Side-chain changes in a minibinder designed against ribonuclease VapC

The target is ribonuclease VapC from a Gammaproteobacteria bacterium.

Target sequence: MKYMLDTNICIYAIKGGDPHLDQRLDKCETGDLVMSAITLGELETGFAKSRAPDAARQQAAAIFQAVSVAPFDEAAARAFGQVQSAAPAKRGAYDRQIAAHAISLGLPVVTNNERDFEGIPGLNVENWTTSTTTDRGADAQGNQASERPDP

Starting binder sequence: LKEPLKKPKGFHMERQEVLNFINLAIDELKKIKKETKDKEVKKESKEGIKELKKIRKEFIKDPNASLTETLRRTVNTLVSVQQAIDRANQ

Structure prediction before any mutation:
């Protein structure tokens, strides 16, 4: 395991349209990529809201076949307490849970928006998209950078 | 022989594995098209085969084609046909 994908990156990977993300994903090997069970819960919430939930789930499952789902275990939960103490959530808690999970595994978080993870001690963050680049001539912002399914 | 494993692994795939998956997808849609009695499933299978052949042609032509994007396009085509099958079985 080398990288933990955040929820927005997973959504971008399913929908497509970001060549920079696709190029980075193409360089990954089996076992490199993981998502938190927290991210899976967010994706499943989005599938349930879709007009075609089973089709949306089938798309995601096929694309993420080589991505492990890490359980949110005791080590992740203890790291979450430390993260919440040092950098309390300004909005929802999902970013902090994902960050804590990545810290507990010794992994960087891959995101499309580093600001979501700003100020979290011990977290390494990588951005595999060009969504912040105003040098884009193409529609690199087809997805909202901070958009996630609401509970 | 040091044969690779049998099924696609999602994001990390060898170029040959992606090509094999496209070919298997075409063969599966041809079987569905031949065997189905549902007009919508037949139509979607025909359109899916056409799209997969286009994807395969583009992939063969460009040695630097994204494996992830090619996989995504192939999967989306298969899911569209599966949706027609699901509607026919309701």
């Amino acid at each position: 395991m080398k990288y933990m994908l955040d929820t927005n990156i997973c959504i971008y990977a399913i929908k497509g349209g970001d060549p920079h993300l696709d190029q980075r994903l193409d360089k990954c090997e089996t076992g490199d990529l993981v998502m938190s069970a927290i991210t899976l819960g967010e994706l499943e919430t989005g599938f349930a809201k879709s007009r075609a939930p089973d089709a949306a789930r089938q798309q995601a499952a096929a694309i993420f076949q080589a991505v492990s789902v890490a359980p949110f275990d005791e080590a992740a939960a203890r790291a979450f307490g430390q993260v919440q103490s040092a950098a309390p959530a300004k909005r929802g808690a999902y970013d902090r849970q994902i960050a804590a999970h990545a810290i507990s595994l010794g992994l960087p978080v891959v995101t499309n928006n580093e600001r979501d993870f700003e100020g979290i001690p011990g977290l390494n963050v990588e951005n595999w998209t060009t969504s912040t680049t105003t040098d884009r001539g193409a529609d690199a912002q087809g997805n909202q950078a901070s958009e996630r399914p609401d509970p | 022989l040091k044969e690779p494993l049998k099924k696609p692994k999602g994001f990390h795939m060898e170029r040959q594995e992606v090509l094999n998956f496209i070919n298997l997808a075409i063969d599966e849609l041809k079987k569905i098209k031949k065997e189905t009695k549902d007009k919508e499933v037949k139509k979607e299978s025909k359109e899916g085969i056409k799209e997969l052949k286009k994807i395969r042609k583009e992939f063969i032509k460009d040695p630097n084609a994204s494996l992830t994007e090619t996989l995504r396009r192939t999967v989306n085509t298969l899911v569209s046909v599966q949706q027609a099958i699901d509607r026919a079985n309701q």

All structures and effects on binding described here are computed rather than measured, and may be mistaken.

The first round gives the binder phenylalanine in place of Glu69, which lies near the like-charged target Asp22, and leucine in place of Gln83, which rests against target Ala55. The variant comes out far behind the starting design in the prediction. It has no reliable pose, so neither helix change can be singled out, and the start remains the baseline.

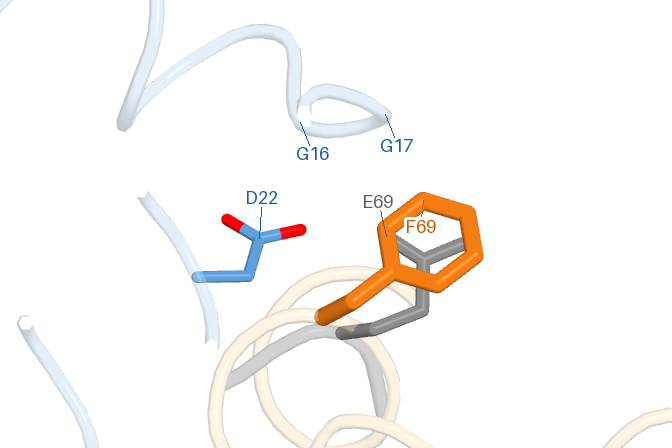
Phenylalanine in place of Glu69 near target Gly16, Gly17 and Asp22, with the old side chain gray, the new one orange and target residues blue. In every panel, a dashed line is a polar contact in that particular model; the discussion ignores those that don't recur across predictions.

The second round puts lysine in place of Pro8, which grazes target Gln65, and proline in place of Arg72. On the target, this arginine forms a salt bridge with Asp22, hydrogen-bonds to the Ala13 backbone and lies against Gly16 and Ile63. The prediction leaves the pair far behind, with no dependable pose. Proline cannot make the arginine's side-chain bonds and may also distort the helix.

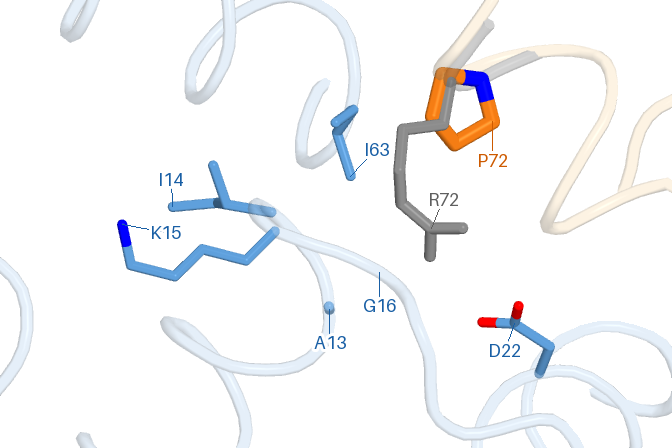
Proline in place of Arg72, overlaid on the baseline pose, with target Ala13, Gly16, Asp22 and Ile63.

Round three combines alanine in place of Pro8, methionine in place of Glu69, phenylalanine in place of Arg72 and valine in place of Leu67, whose backbone hydrogen-bonds to target Asp26. This design also falls far behind and cannot be placed with confidence. Phenylalanine is bulky but uncharged, so the missing salt bridge is one plausible cause.

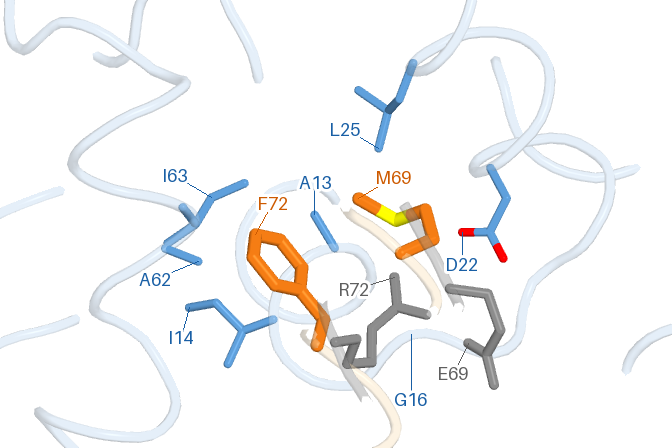
Phenylalanine in place of Arg72 and methionine in place of Glu69, with target Ala13, Asp22 and Ile63.

Round four tries isoleucine in place of Lys9 and tyrosine in place of Phe11. The lysine touches target Thr30 and shares a backbone hydrogen bond with target Ala66, while the phenylalanine sits among the target's Ala13, Leu25, Leu33, Ile63, Phe64 and Val67. The prediction comes out about level, and the baseline stays. Tyr11 leaves the hydrophobic patch for target Thr30, Ile9 settles against target Ala62 and Ile63, and binder His12 gains a backbone bond with target Cys28. The loop seems to trade one set of contacts for another.

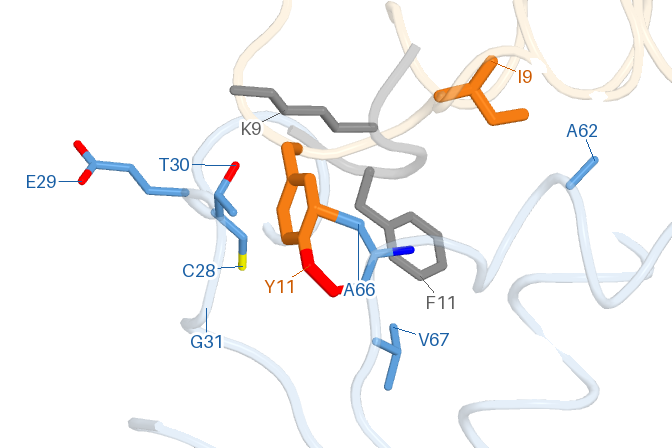
Tyrosine in place of Phe11 and isoleucine in place of Lys9, with target Cys28, Thr30 and Ala62.

Round five introduces isoleucine in place of Phe11, at that hydrophobic patch, and lysine in place of Glu69, beside target Asp22. The design comes out far ahead in the prediction and becomes the baseline. Ile11 packs against the target's Leu25, Ile63 and Phe64 and adds a backbone hydrogen bond with Ile63. Binder Lys6 gains a backbone-mediated bond to target Gln65, and binder His12 reaches target Thr30 and Ala66. Lys69 only brushes Asp22, so any benefit there probably comes from ending a repulsion, while the smaller Ile11 may seat the loop better.

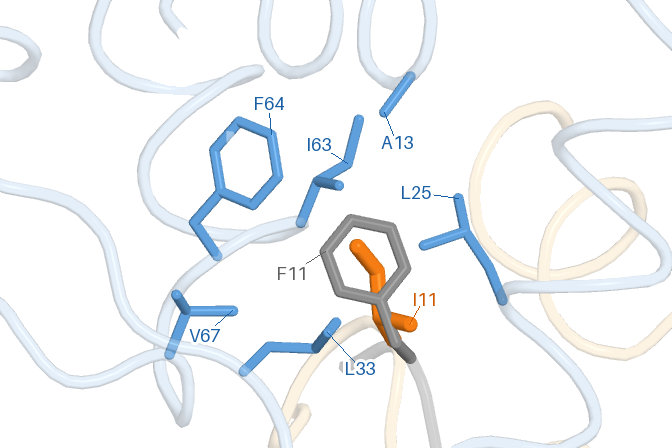
Isoleucine in place of Phe11, with target Leu25, Ile63 and Phe64.

Round six has phenylalanine in place of Ile11, on the same patch, and phenylalanine in place of His12, which contacts the target's Glu29, Thr30, Leu33 and Ala66. It comes out behind. Phe11 adds target Val67 but lacks the backbone bond with Ile63, and Phe12 keeps only Glu29. The binder's Lys6, Pro8 and Lys9 also lose their bonds to target Gln65 and Ala66, suggesting that the new rings unsettle the loop.

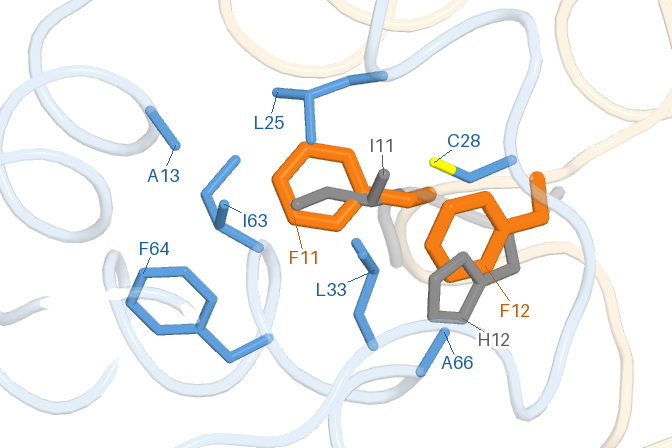
Phenylalanine in place of both Ile11 and His12, with target Leu25, Leu33, Ile63 and Ala66.

Round seven pairs threonine in place of Lys6, whose backbone bonds to target Gln65, with threonine in place of Arg72, the partner of target Ala13 and Asp22. The result is far behind the baseline, and no convincing pose emerges. Threonine is neutral and probably too short to reach the arginine's partners.

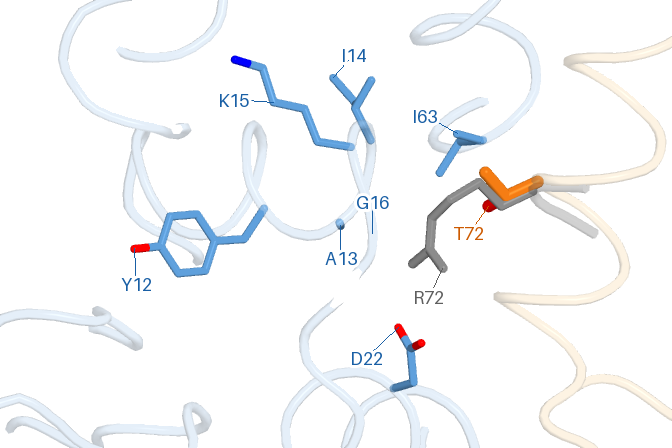
Threonine in place of Arg72, overlaid on the baseline pose, with target Ala13, Gly16 and Asp22.

Round eight again places phenylalanine in place of Ile11, against target Leu25, Ile63 and Phe64. With it come leucine in place of Pro4, serine in place of Glu14 and aspartate in place of Asn20, all at sites without lasting target contact. The prediction puts this variant behind. Phe11 keeps the isoleucine's contacts and adds target Ala13 and Val67, while binder Pro8 loses its bond to target Gln65. Wider packing thus need not give a better design, though the other changes may contribute.

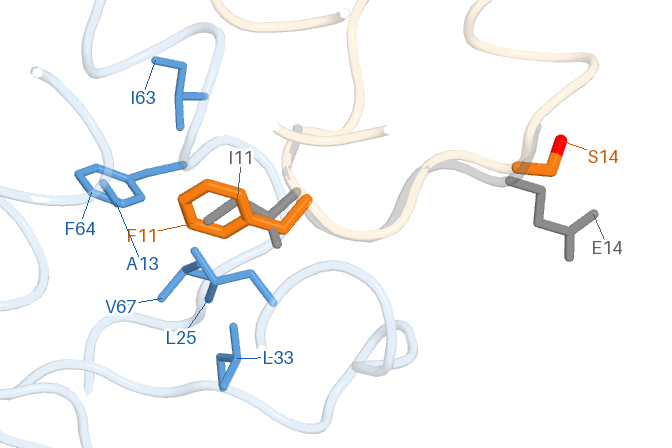
Phenylalanine in place of Ile11 and serine in place of Glu14, with target Ala13, Leu25, Ile63 and Val67.

Round nine brings alanine in place of Gly10, which skims target Ala62 and Ile63, and isoleucine in place of Thr68, which touches target Asp22 and bonds to target Asp26 through both backbone and side chain. The design comes out far behind. Its pose shifts, and Ile68 gains target Leu25 but has no hydroxyl to offer Asp26. Ala10 now grazes target Thr30, and the binder's bonds to target Gln65 and Ala66 disappear. The lost hydroxyl, a stiffer loop or both could be responsible.

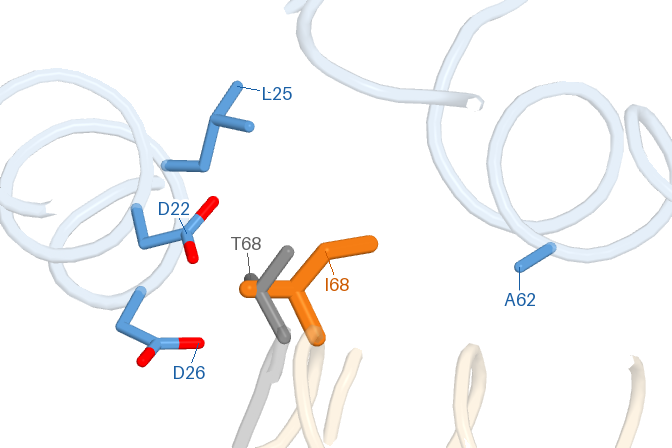
Isoleucine in place of Thr68, with target Asp22, Leu25 and Asp26.

Round ten sets glutamine in place of Leu5, glutamate in place of Pro8, alanine in place of Ser66 and valine in place of Lys69. On the target, the old residues respectively pack against Gln58, bond to Gln65, bond to Asp26 and brush Asp22. The prediction ranks the variant far behind and finds no trustworthy pose. Removing another hydroxyl from Asp26 may matter, but that change is not isolated.

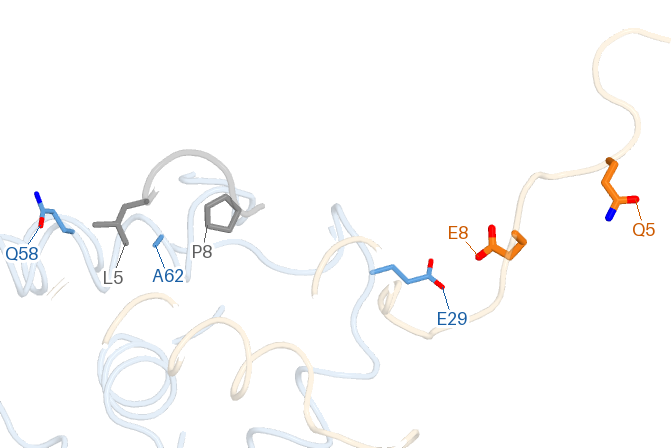
Glutamate in place of Pro8 and glutamine in place of Leu5, overlaid on the baseline pose, with target Glu29, Gln58 and Ala62.

Round eleven uses glutamate in place of Lys6, bonded to target Gln65, and valine in place of Arg72, paired with target Asp22. This combination lands far behind, its position on the target unresolved. Valine, like the earlier replacements for the arginine, offers neither reach nor positive charge, which may explain the shared outcome.

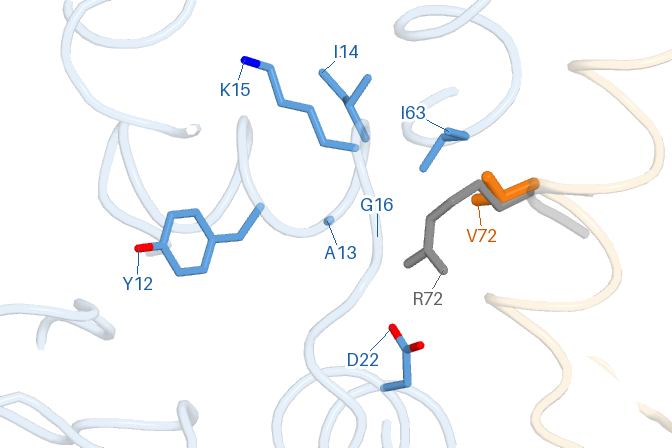
Valine in place of Arg72, overlaid on the baseline pose, with target Ala13, Gly16 and Asp22.

Round twelve puts tyrosine in place of His12, which lies against the target's Glu29, Thr30, Leu33 and Ala66, and serine in place of binder Ala25, which has no steady target contact. The pair comes out ahead in the prediction, and both changes are carried forward. Tyr12 keeps the histidine's contacts, adds target Cys28 and Val67, and hydrogen-bonds to the Leu33 backbone. Binder Ile11 exchanges target Leu25 for Val67, and binder Pro8 and Lys9 lose their backbone bonds. With Ser25 still making no lasting contact, the tyrosine is the likelier cause, and its hydroxyl offers a bond that Phe12 could not.

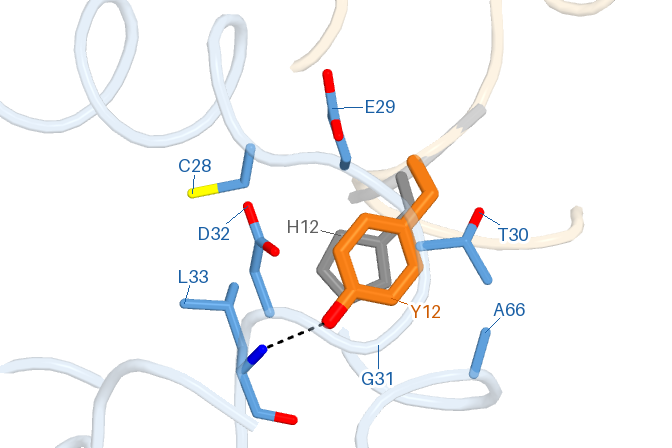
Tyrosine in place of His12, with target Cys28, Glu29, Thr30, Leu33 and Ala66.

Round thirteen tries alanine in place of Pro8, now resting on target Ala62, and arginine in place of Leu71, which lightly touches target Ala62 and Ile63. The variant is far behind in the prediction, without a credible pose. A long charged side chain probably suits this nonpolar surface poorly, although the alanine may share the blame.

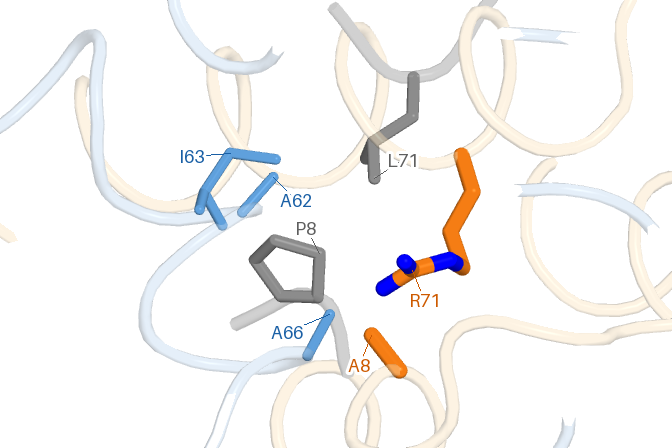
Arginine in place of Leu71 and alanine in place of Pro8, with target Ala62, Ile63 and Ala66.

Round fourteen has valine in place of Tyr12, which packs against and bonds to target Leu33, and glutamate in place of Lys69, at the edge of target Asp22. It comes out far behind. Val12 retains the target's Cys28, Glu29 and Thr30 but no longer reaches Leu33, Ala66 or Val67, and Glu69 restores the like charge beside Asp22. Both effects plausibly hurt, even though binder Ile11 regains target Leu25.

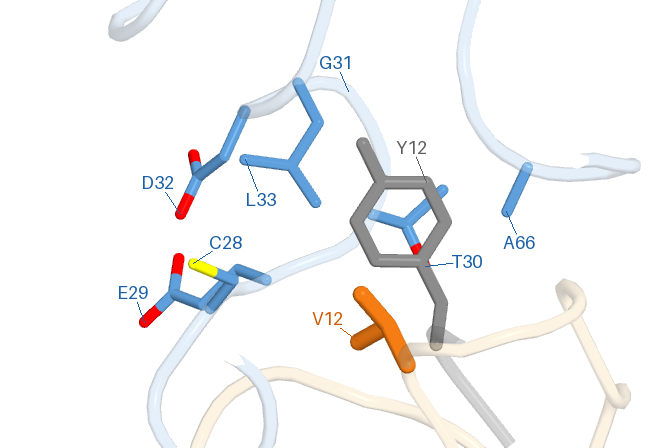
Valine in place of Tyr12, with target Cys28, Thr30, Leu33 and Ala66.

Round fifteen introduces asparagine in place of Lys7, serine in place of Pro8, asparagine in place of Glu14 and tyrosine in place of Lys69. Lys7 grazes target Gln65, Pro8 rests on target Ala62, Glu14 has no steady partner and Lys69 brushes target Asp22. The prediction moves this design ahead, and the whole set enters the baseline. Asn7 makes a backbone-mediated bond to Gln65, which may help, whereas Ser8 and Tyr69 touch the target only lightly and Asn14 has no lasting contact. Position 69 evidently does not require a positive charge.

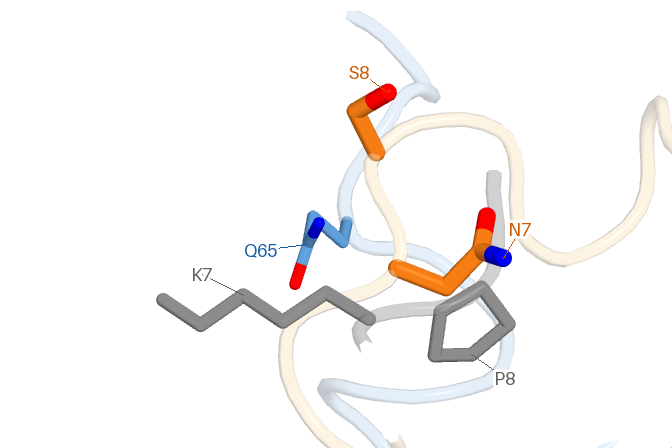
Serine in place of Pro8 and asparagine in place of Lys7, with the two binders superimposed beside target Gln65.

Round sixteen combines isoleucine in place of Lys6, arginine in place of Ser66, aspartate in place of Tyr69 and methionine in place of Val75. On the target, Lys6 grazes Gln65, Ser66 bonds to Asp26, Tyr69 brushes Asp22 and Val75 packs against Gln59 and Ala62. The design falls far behind, with no secure pose. Renewed repulsion at Asp22, the lost serine hydroxyl and crowding by methionine are all possible causes.

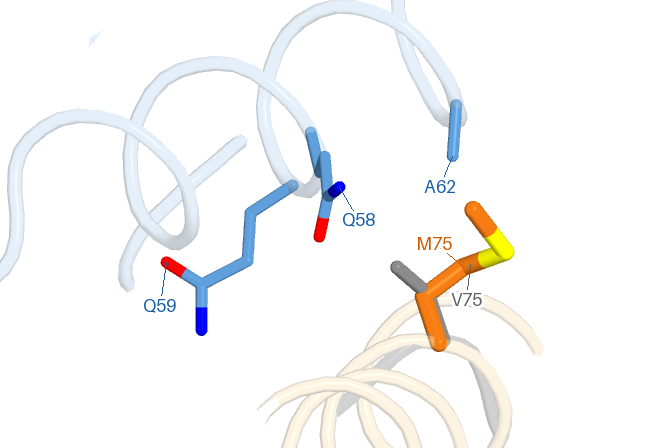
Methionine in place of Val75, overlaid on the baseline pose, with target Gln58, Gln59 and Ala62.

Round seventeen puts arginine in place of Lys6, aspartate in place of Tyr12, isoleucine in place of Leu67 and glutamine in place of Arg72. The old residues respectively meet the target at Gln65, around Leu33, at Asp26, and at Asp22 and the stretch from Ala13 to Gly16. Far behind is where the prediction places this variant, again without a reliable pose. Glutamine cannot form the salt bridge, and aspartate would bring a negative charge near target Glu29 while giving up the ring.

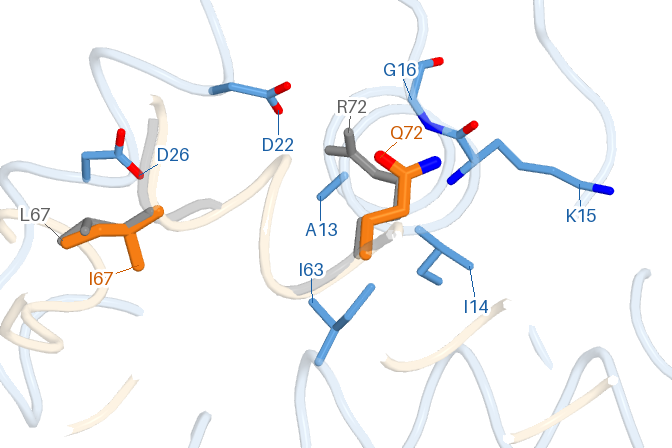
Glutamine in place of Arg72 and isoleucine in place of Leu67, overlaid on the baseline pose, with target Ala13, Asp22 and Asp26.

The best design overall is that of round fifteen, which comes out far ahead of the start and has a confidently predicted interface. It differs from the start by Asn7, Ser8, Ile11, Tyr12, Asn14, Ser25 and Tyr69.

Final binder sequence: LKEPLKNSKGIYMNRQEVLNFINLSIDELKKIKKETKDKEVKKESKEGIKELKKIRKEFIKDPNASLTYTLRRTVNTLVSVQQAIDRANQ

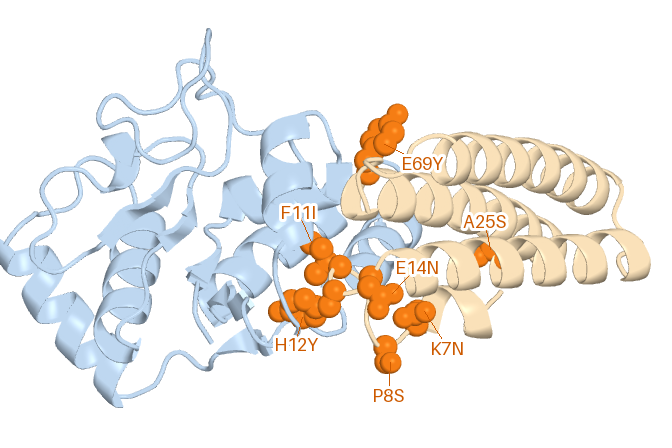
The final complex, with the target pale blue, the binder pale orange and side chains that differ from the start as orange spheres.

The predictions favor a binder that holds VapC with both a loop and a helix. In the loop, they favor isoleucine at position 11, against target Leu25 and Ile63, and tyrosine at position 12, whose ring packs and whose hydroxyl can reach the backbone of target Leu33. Backbone bonds to target Ile63 and Gln65 support this stretch. At the head of the helix, they favor small hydroxyl side chains at positions 66 and 68 for target Asp26. Arg72 appears central, bridging target Asp22 and the Ala13 backbone, since every variant lacking it loses a reliable pose, though always alongside other changes. Binder Leu71, Val75 and Val79 provide nonpolar packing along the target helix from Ala55 to Ile63, and binder Asn76 bonds to target Gln59. The predictions argue against an acid at position 69, where lysine and tyrosine are both accommodated, and more tentatively against a charge at position 71 or phenylalanine at position 11. Because the changes come in groups, each preference remains an inference.